# Mutations in an antibody Fv directed at a VOC family protein

The surface covered by this antibody Fv spanned a helical patch and neighbouring strands of a VOC family protein from Pseudomonadota. Every structure and binding outcome described here was predicted computationally, and none was measured.

Target sequence: MSREQQRRNLPVWFEIPVSDMPRAIRFYEILFQSSLIRQNAGPMDLAVFPRRDEGGTTGCLARGEMLKPGSDGTVVYLNADPLLDQALERVRAAGGEVLVPRTELPDDIGCFALFRDCEGNRIGLHALA

Starting design: VH: DVQLQESGPSLVKPSQTLSLTCSVTGDSIRNNPWSWIRKFPGNRLEYMGYVFNEEEISYNPSLKSRISITRDTSKNQYYLDLNSVTTEDTATYYCANLSRGYWGQGTLVTVSA VL: DIVLTQSPATLSVTPGNSVSLSCRASQSILLYLHWYQQKSHESPRLLIKYANMLMSGIPSRFRGRGRGTRFRLSINSVETEDFGMYFCQQVQDDNYTFGGGTKLEIK

Backbone model:
Amino acid sequence: MSREQQRRNLPVWFEIPVSDMPRAIRFYEILFQSSLIRQNAGPMDLAVFPRRDEGGTTGCLARGEMLKPGSDGTVVYLNADPLLDQALERVRAAGGEVLVPRTELPDDIGCFALFRDCEGNRIGLHALA
Amino acid sequence: DVQLQESGPSLVKPSQTLSLTCSVTGDSIRNNPWSWIRKFPGNRLEYMGYVFNEEEISYNPSLKSRISITRDTSKNQYYLDLNSVTTEDTATYYCANLSRGYWGQGTLVTVSA
Amino acid sequence: DIVLTQSPATLSVTPGNSVSLSCRASQSILLYLHWYQQKSHESPRLLIKYANMLMSGIPSRFRGRGRGTRFRLSINSVETEDFGMYFCQQVQDDNYTFGGGTKLEIK
Repeated sequence: MSREQQRRNLPVWFEIPVSDMPRAIRFYEILFQSSLIRQNAGPMDLAVFPRRDEGGTTGCLARGEMLKPGSDGTVVYLNADPLLDQALERVRAAGGEVLVPRTELPDDIGCFALFRDCEGNRIGLHALA
Repeated sequence: DVQLQESGPSLVKPSQTLSLTCSVTGDSIRNNPWSWIRKFPGNRLEYMGYVFNEEEISYNPSLKSRISITRDTSKNQYYLDLNSVTTEDTATYYCANLSRGYWGQGTLVTVSA
Repeated sequence: DIVLTQSPATLSVTPGNSVSLSCRASQSILLYLHWYQQKSHESPRLLIKYANMLMSGIPSRFRGRGRGTRFRLSINSVETEDFGMYFCQQVQDDNYTFGGGTKLEIK
């Protein structure tokens, strides 16, 4: 991926803090049915989500001194297409907790939910259906 | 294509150290953890451990007192050292990238006087 | 340790028929189970991750089911290349354990 192909959305990266990286990778690999790639980034340990689109935003699970899992602060909403309820079932099956079930949004915006991951983070999901 | 190849001795005497090398082509060993697994006579598989980097190495608790897994990123190789072997350590040894499902061909190591 | 028990130990089948292989865990492992195939003189091949996630390049006649303590691998219309050993592996914790295997052989 070249720098000229990457879109410049307002968010360009996100990090989900984790303390037990192997456990967190297994949880998110079940949730998104895809493999994460582990990397070192200086003092940080990362597991990177594969891009869905060329030039789209992605992010990682991150373990580092300044990163503590928790339910406070900013909530990232991750793409759960094609079907939100299928992603929520995978959250439950992987040992997570659904906090807000599938909720419809107006005007063809889709639907969202909130869950608690295996590390205690509060994470959003969004899907068109 | 990613390929893994085990190399090392096929015969080791009891009480000595078993040392194996895994040579990796088609991917960098800097990415993802890299594992050792062995298969005993009778088809029992045992996970031995992995290395991700020098600060993250995980071992099977039953082997922890005598196993060492290390890497050399400049050679794109990683290594198994198993100390104080007995005849019960006779097995086929595999290197693997478990997350991606890539395995070497395996090498039989016999521990015998 | 989490113990995985596979049954039957040997399964004889005529090509074209369907089979189901069992793996039971000594405690709940949720969906944290992988399935491998190992043919004679070959290394293990990862078929299914996380109980039901079919790996790229694996024929759709392979299907995984189960969660908790009871898991099954199904092969619809067995083909001659499917004969060999099948192993389950738990991946709930970092002390990964394998089942004892099921040998699938031609009738």

Binder residues are marked HC (heavy chain) or LC (light chain) and numbered sequentially along each chain, without an antibody numbering scheme. Unmarked residues belong to the target. At the start, the LC covered the helical patch, including R26, E29, I30, A93 and A94, while the HC lay against the strand residues R38, N40 and D45. Each variant was built from and compared with the working design, the most favorable one up to that point.

## LC M53A/V91Y

LC M53A/V91Y had far lower predicted affinity than the starting design and was discarded. LC M53 in CDR-L2 had rested against Q33, and LC V91 in CDR-L3 had lain against R26 while hydrogen bonding to it through the backbone. The variant could not be placed reliably on the target. Lost packing at alanine or crowding by tyrosine could be responsible, but the mutations were not separated.

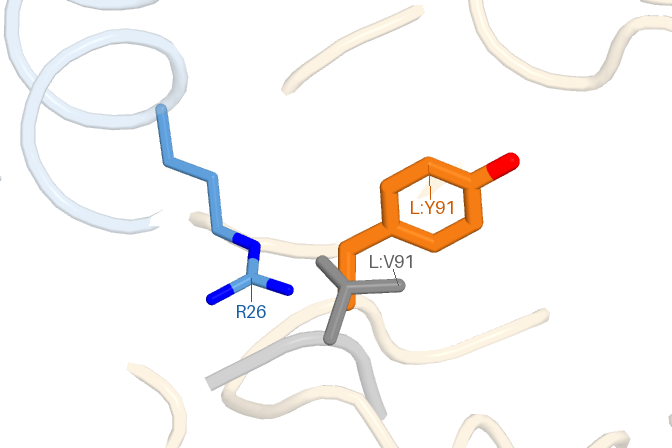
LC V91Y beside target R26, with the old side chain in gray, the new one in orange and target residues in blue, as in all close-ups. The close-ups each come from a single predicted structure, whose polar contacts are dashed; a bond that most other predictions lack is treated as absent in the text.

## HC F52K

With HC F52K, predicted affinity was far lower, and the starting design was kept. The CDR-H2 phenylalanine had lain across R38, N40 and D45, whereas the lysine variant gave no trustworthy binding mode. Lysine lacks the flat aromatic face, and its positive charge may be unwelcome beside R38.

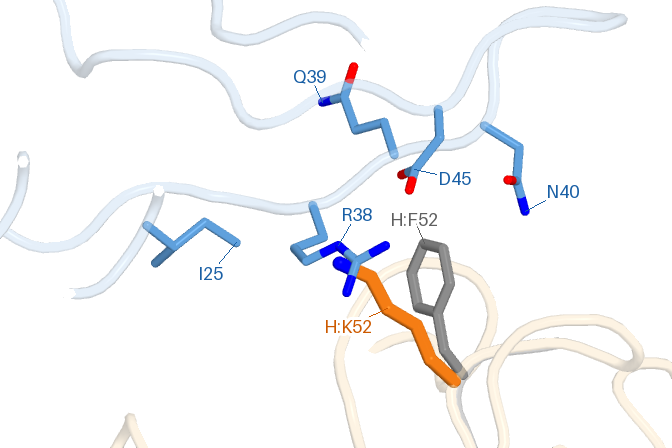
HC F52K near I25, R38, Q39, N40 and D45, with the variant superimposed on the earlier design's pose.

## HC P33E

HC P33E gave higher predicted affinity and became the working design. The CDR-H1 proline had only rested against R38, but glutamate formed a salt bridge with it, and HC N31 gained contact with Q39. Pairing the arginine with an opposite charge probably explained the gain.

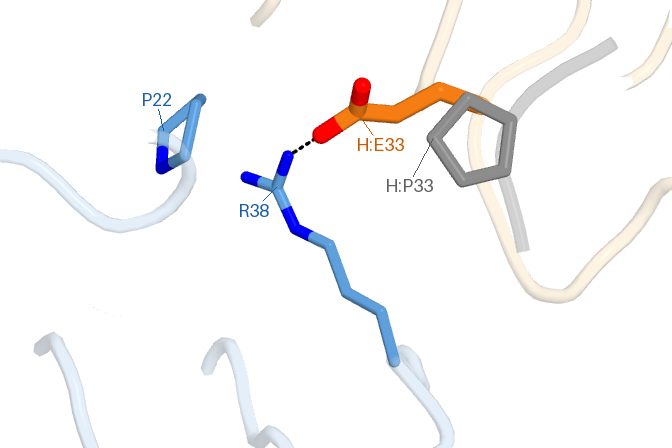
HC P33E with target P22 and R38.

## LC K49G

Predicted affinity was far lower for LC K49G, which was dropped. This framework lysine had formed a salt bridge with E29, and glycine made no persistent contact. Hydrogen bonds from HC N32 to the R38 backbone and from HC N53 to N40 also disappeared, suggesting that the charge pair helped position the whole Fv.

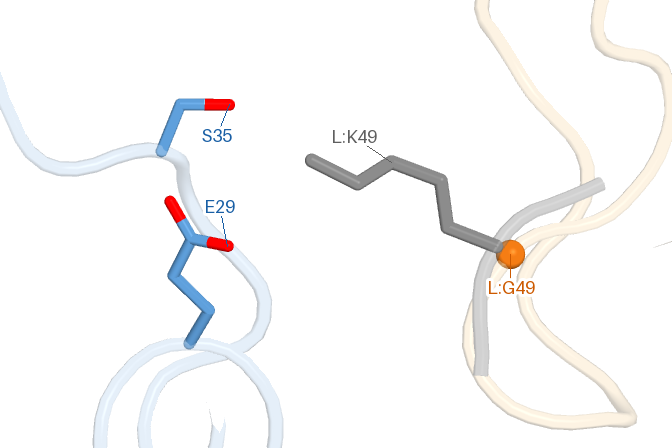
LC K49G with target E29 and S35.

## LC K49Q/M53Y

The LC K49Q/M53Y variant showed far lower predicted affinity and was not retained. Glutamine gave up the E29 salt bridge and only grazed S35. Tyrosine preserved the contact with Q33 and added a hydrogen bond to its backbone, while HC N31 lost contact with Q39. The outcome fitted a need for positive charge at LC 49, although a cost from the tyrosine could not be excluded.

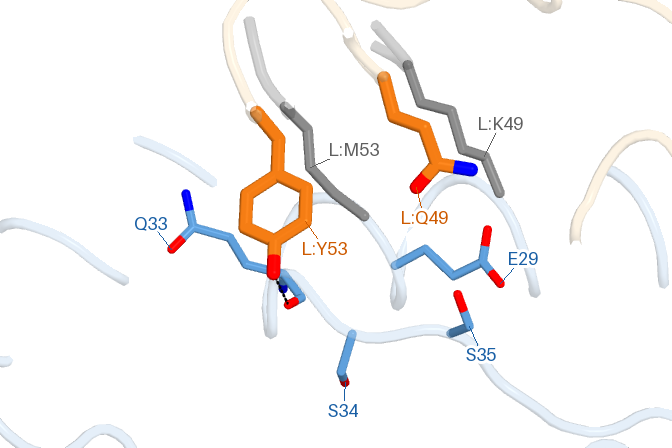
LC K49Q/M53Y with target E29, Q33, S34 and S35.

## HC E56W

HC E56W led to lower predicted affinity, leaving the working design unchanged. The CDR-H2 glutamate had formed salt bridges with R38 and R63, despite lying near the like-charged D45. Tryptophan merely leaned on R63, and HC N32 lost a hydrogen bond to the R38 backbone. Attraction to the arginines apparently outweighed any repulsion from D45.

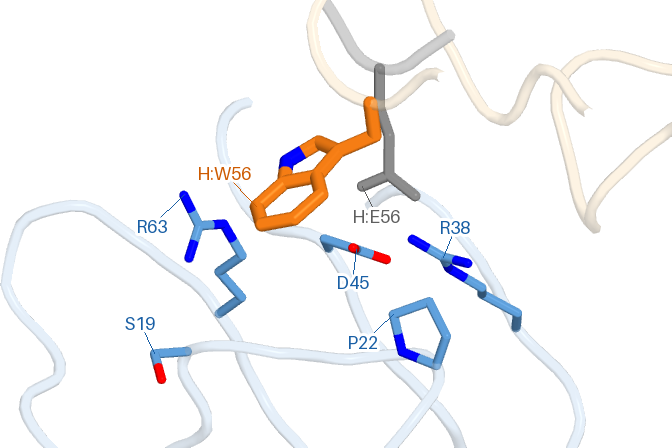
HC E56W among target S19, P22, R38, D45 and R63.

## LC D93N

Predicted affinity was essentially unchanged by LC D93N, and it was not adopted. Both aspartate and asparagine at this CDR-L3 position only brushed R26, so the charge probably contributed little from there.

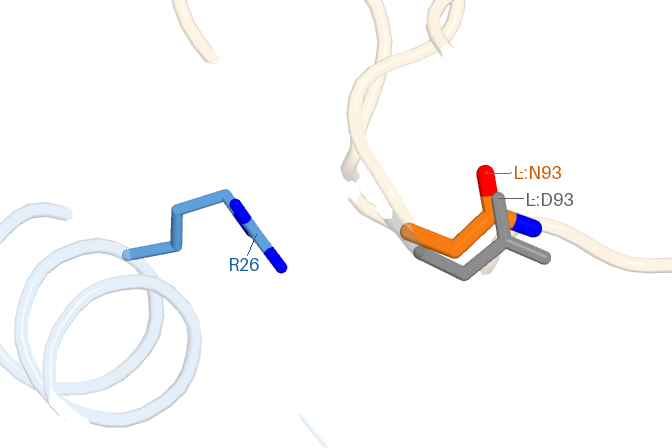
LC D93N near target R26.

## LC Y96K

For LC Y96K, predicted affinity was lower, and the tyrosine was kept. That CDR-L3 residue had hydrogen bonded to R26, whereas lysine found no stable partner. LC V91 also lost its hold on R26 and LC Y32 its packing against A94, although LC K49 gained a hydrogen bond to S35. A positive charge near R26 may have unsettled the surrounding contacts.

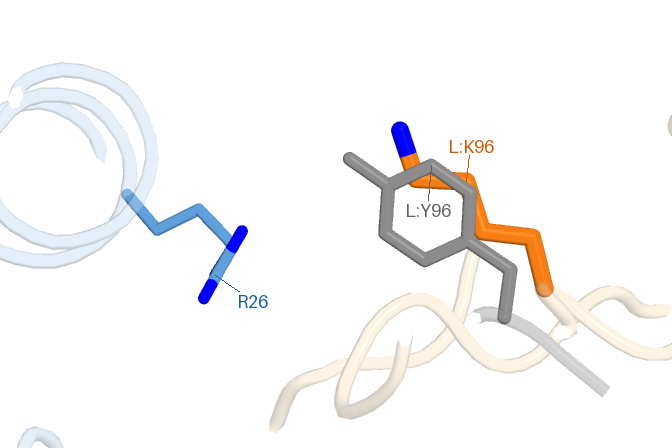
LC Y96K near target R26.

## LC Y50L

LC Y50L left predicted affinity about the same and was not carried forward. The CDR-L2 tyrosine had lain against R26, E29 and I30 and hydrogen bonded to E29. Leucine retained only the packing against R26 and I30. LC K49 gained a hydrogen bond to S35, while those from HC N32 to R38, HC N53 to N40 and LC Q92 to R26 were reduced or lost. The contacts did not explain why these losses cost so little, but the bond to E29 seemed dispensable.

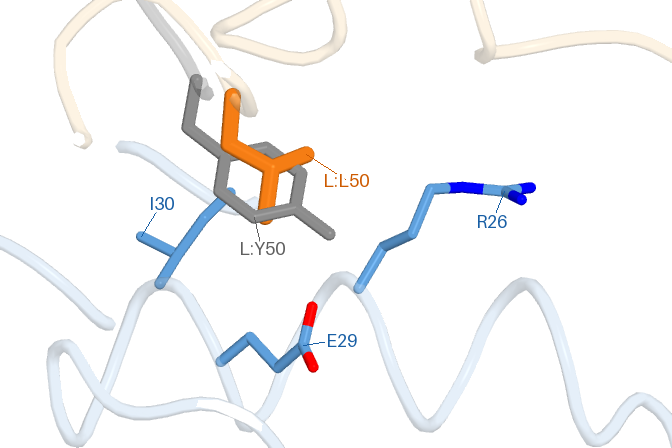
LC Y50L with target R26, E29 and I30.

## LC Y50Q

Far lower predicted affinity followed LC Y50Q, and the working design stood. No dependable arrangement of the complex emerged to replace the tyrosine's contacts with R26, E29 and I30. Since leucine was tolerated and polar glutamine was not, the position probably needed a hydrophobic surface against I30 and the aliphatic part of R26.

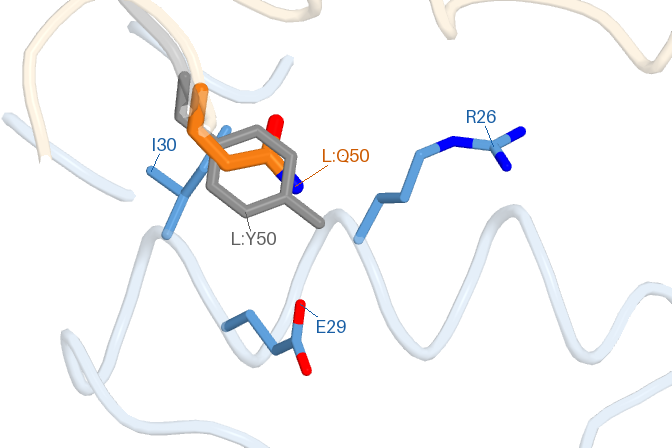
LC Y50Q with target R26, E29 and I30.

## HC E33Y/E56D

HC E33Y/E56D had lower predicted affinity and was set aside. Tyrosine lay against P22 and R38 in place of the salt bridge, and aspartate paired with R63 but not R38. HC N31 gained a hydrogen bond to N40, while HC R30 lost its own to N40 and HC N32 lost those to the R38 backbone. Leaving R38 without an acidic partner was a plausible cause, though neither mutation could be blamed alone.

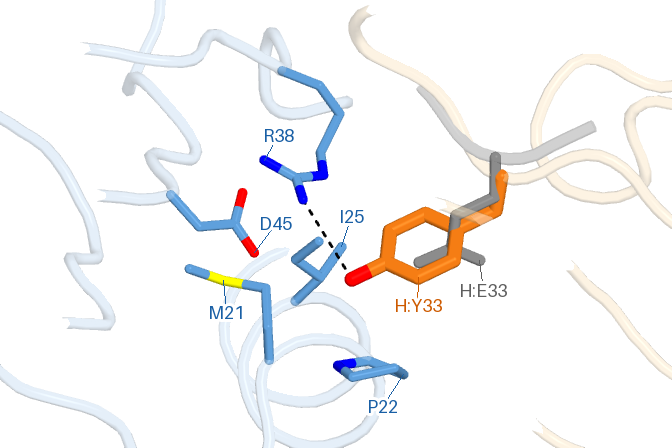
HC E33Y, from the double variant, with target M21, P22, I25, R38 and D45.

## LC K49P

With LC K49P, predicted affinity was lower, so lysine remained. Proline made no lasting target contact, and the E29 salt bridge vanished along with the hydrogen bond from HC N53 to N40. Every replacement at LC 49 thus removed the charge pair and fared worse, but the contacts did not show why proline cost less than glycine.

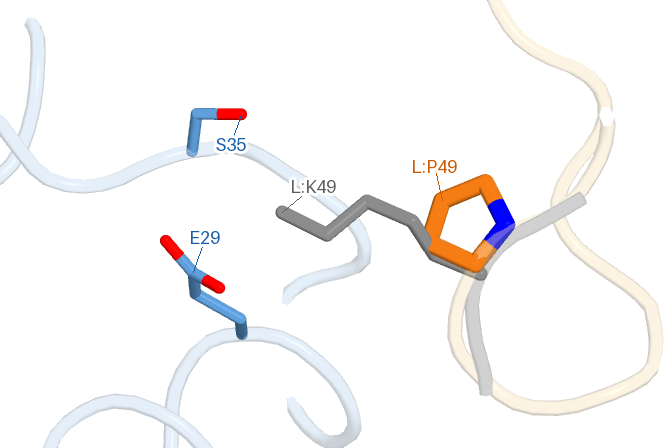
LC K49P with target E29 and S35.

## HC N31R/E56D

Predicted affinity was higher for HC N31R/E56D, which became the working design. In CDR-H1, arginine rested against I37, where asparagine had contacted Q39, and the HC R30 backbone lost its hydrogen bond to N40. With HC E33 present, aspartate kept the salt bridges to both R38 and R63 and remained near D45. The shorter acid was therefore compatible with this site, but the gain could not be assigned to either mutation.

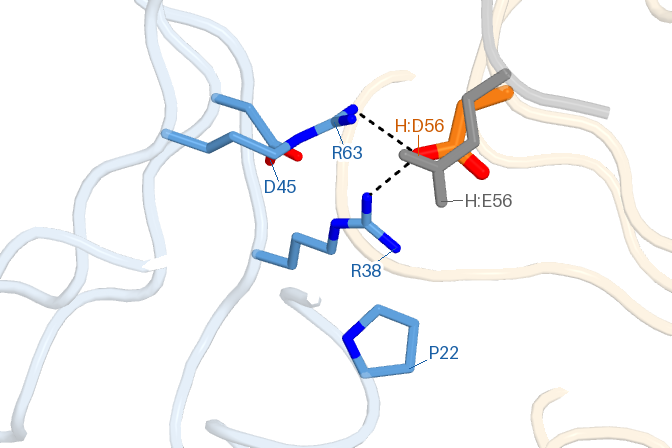
HC E56D, from the double variant, with target P22, R38, D45 and R63.

## LC L31A

LC L31A yielded higher predicted affinity and was carried forward. The CDR-L1 leucine had lain against I30 and A93. Alanine gave up I30, stayed against A93 and formed a backbone-to-backbone hydrogen bond with it. The smaller side chain probably let the loop approach the helix more closely.

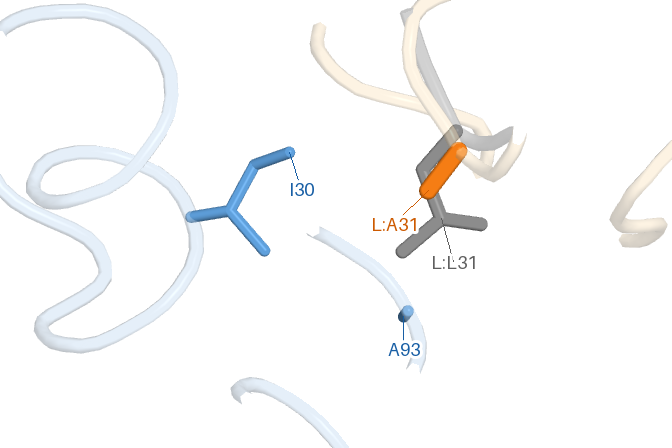
LC L31A with target I30 and A93.

## The final design

The best design overall combined HC N31R/P33E/E56D with LC L31A. Its predicted affinity was far higher than that of the starting design, and its interface was modelled with confidence.

Final design: VH: DVQLQESGPSLVKPSQTLSLTCSVTGDSIRRNEWSWIRKFPGNRLEYMGYVFNEEDISYNPSLKSRISITRDTSKNQYYLDLNSVTTEDTATYYCANLSRGYWGQGTLVTVSA VL: DIVLTQSPATLSVTPGNSVSLSCRASQSILAYLHWYQQKSHESPRLLIKYANMLMSGIPSRFRGRGRGTRFRLSINSVETEDFGMYFCQQVQDDNYTFGGGTKLEIK

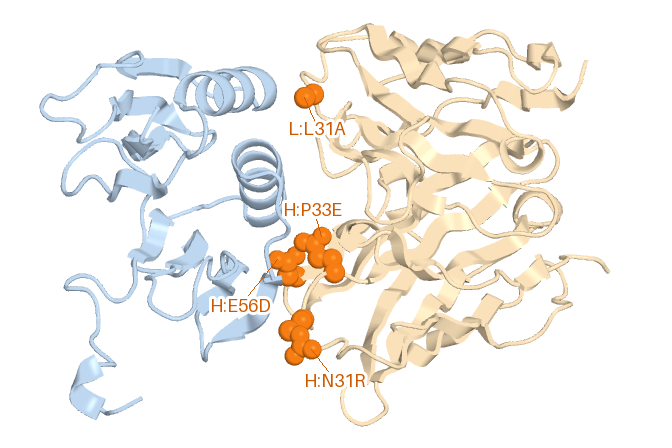
The final complex, with the target in pale blue, the binder in pale orange and side chains that differ from the start as orange spheres.

## What the predictions favored

On the strands, the predictions favored acidic side chains at HC 33 and HC 56, facing R38 and R63, with phenylalanine at HC 52 lying across R38, N40 and D45. HC N32 and HC N53 added hydrogen bonds there. HC R31 rested against I37, though its separate value was untested.

On the helices, they favored lysine at LC 49 opposite E29, a hydrophobic tyrosine or leucine at LC 50 against R26 and I30, and a small residue at LC 31 beside A93. R26 was held by LC V91, LC Q92, LC D94 and LC Y96, while LC 93 accepted either aspartate or asparagine.

The changes to avoid were lysine near the target arginines at HC 52 or LC 96, glutamine at LC 50, and loss of the salt bridges to E29 or R38, even in exchange for aromatic packing.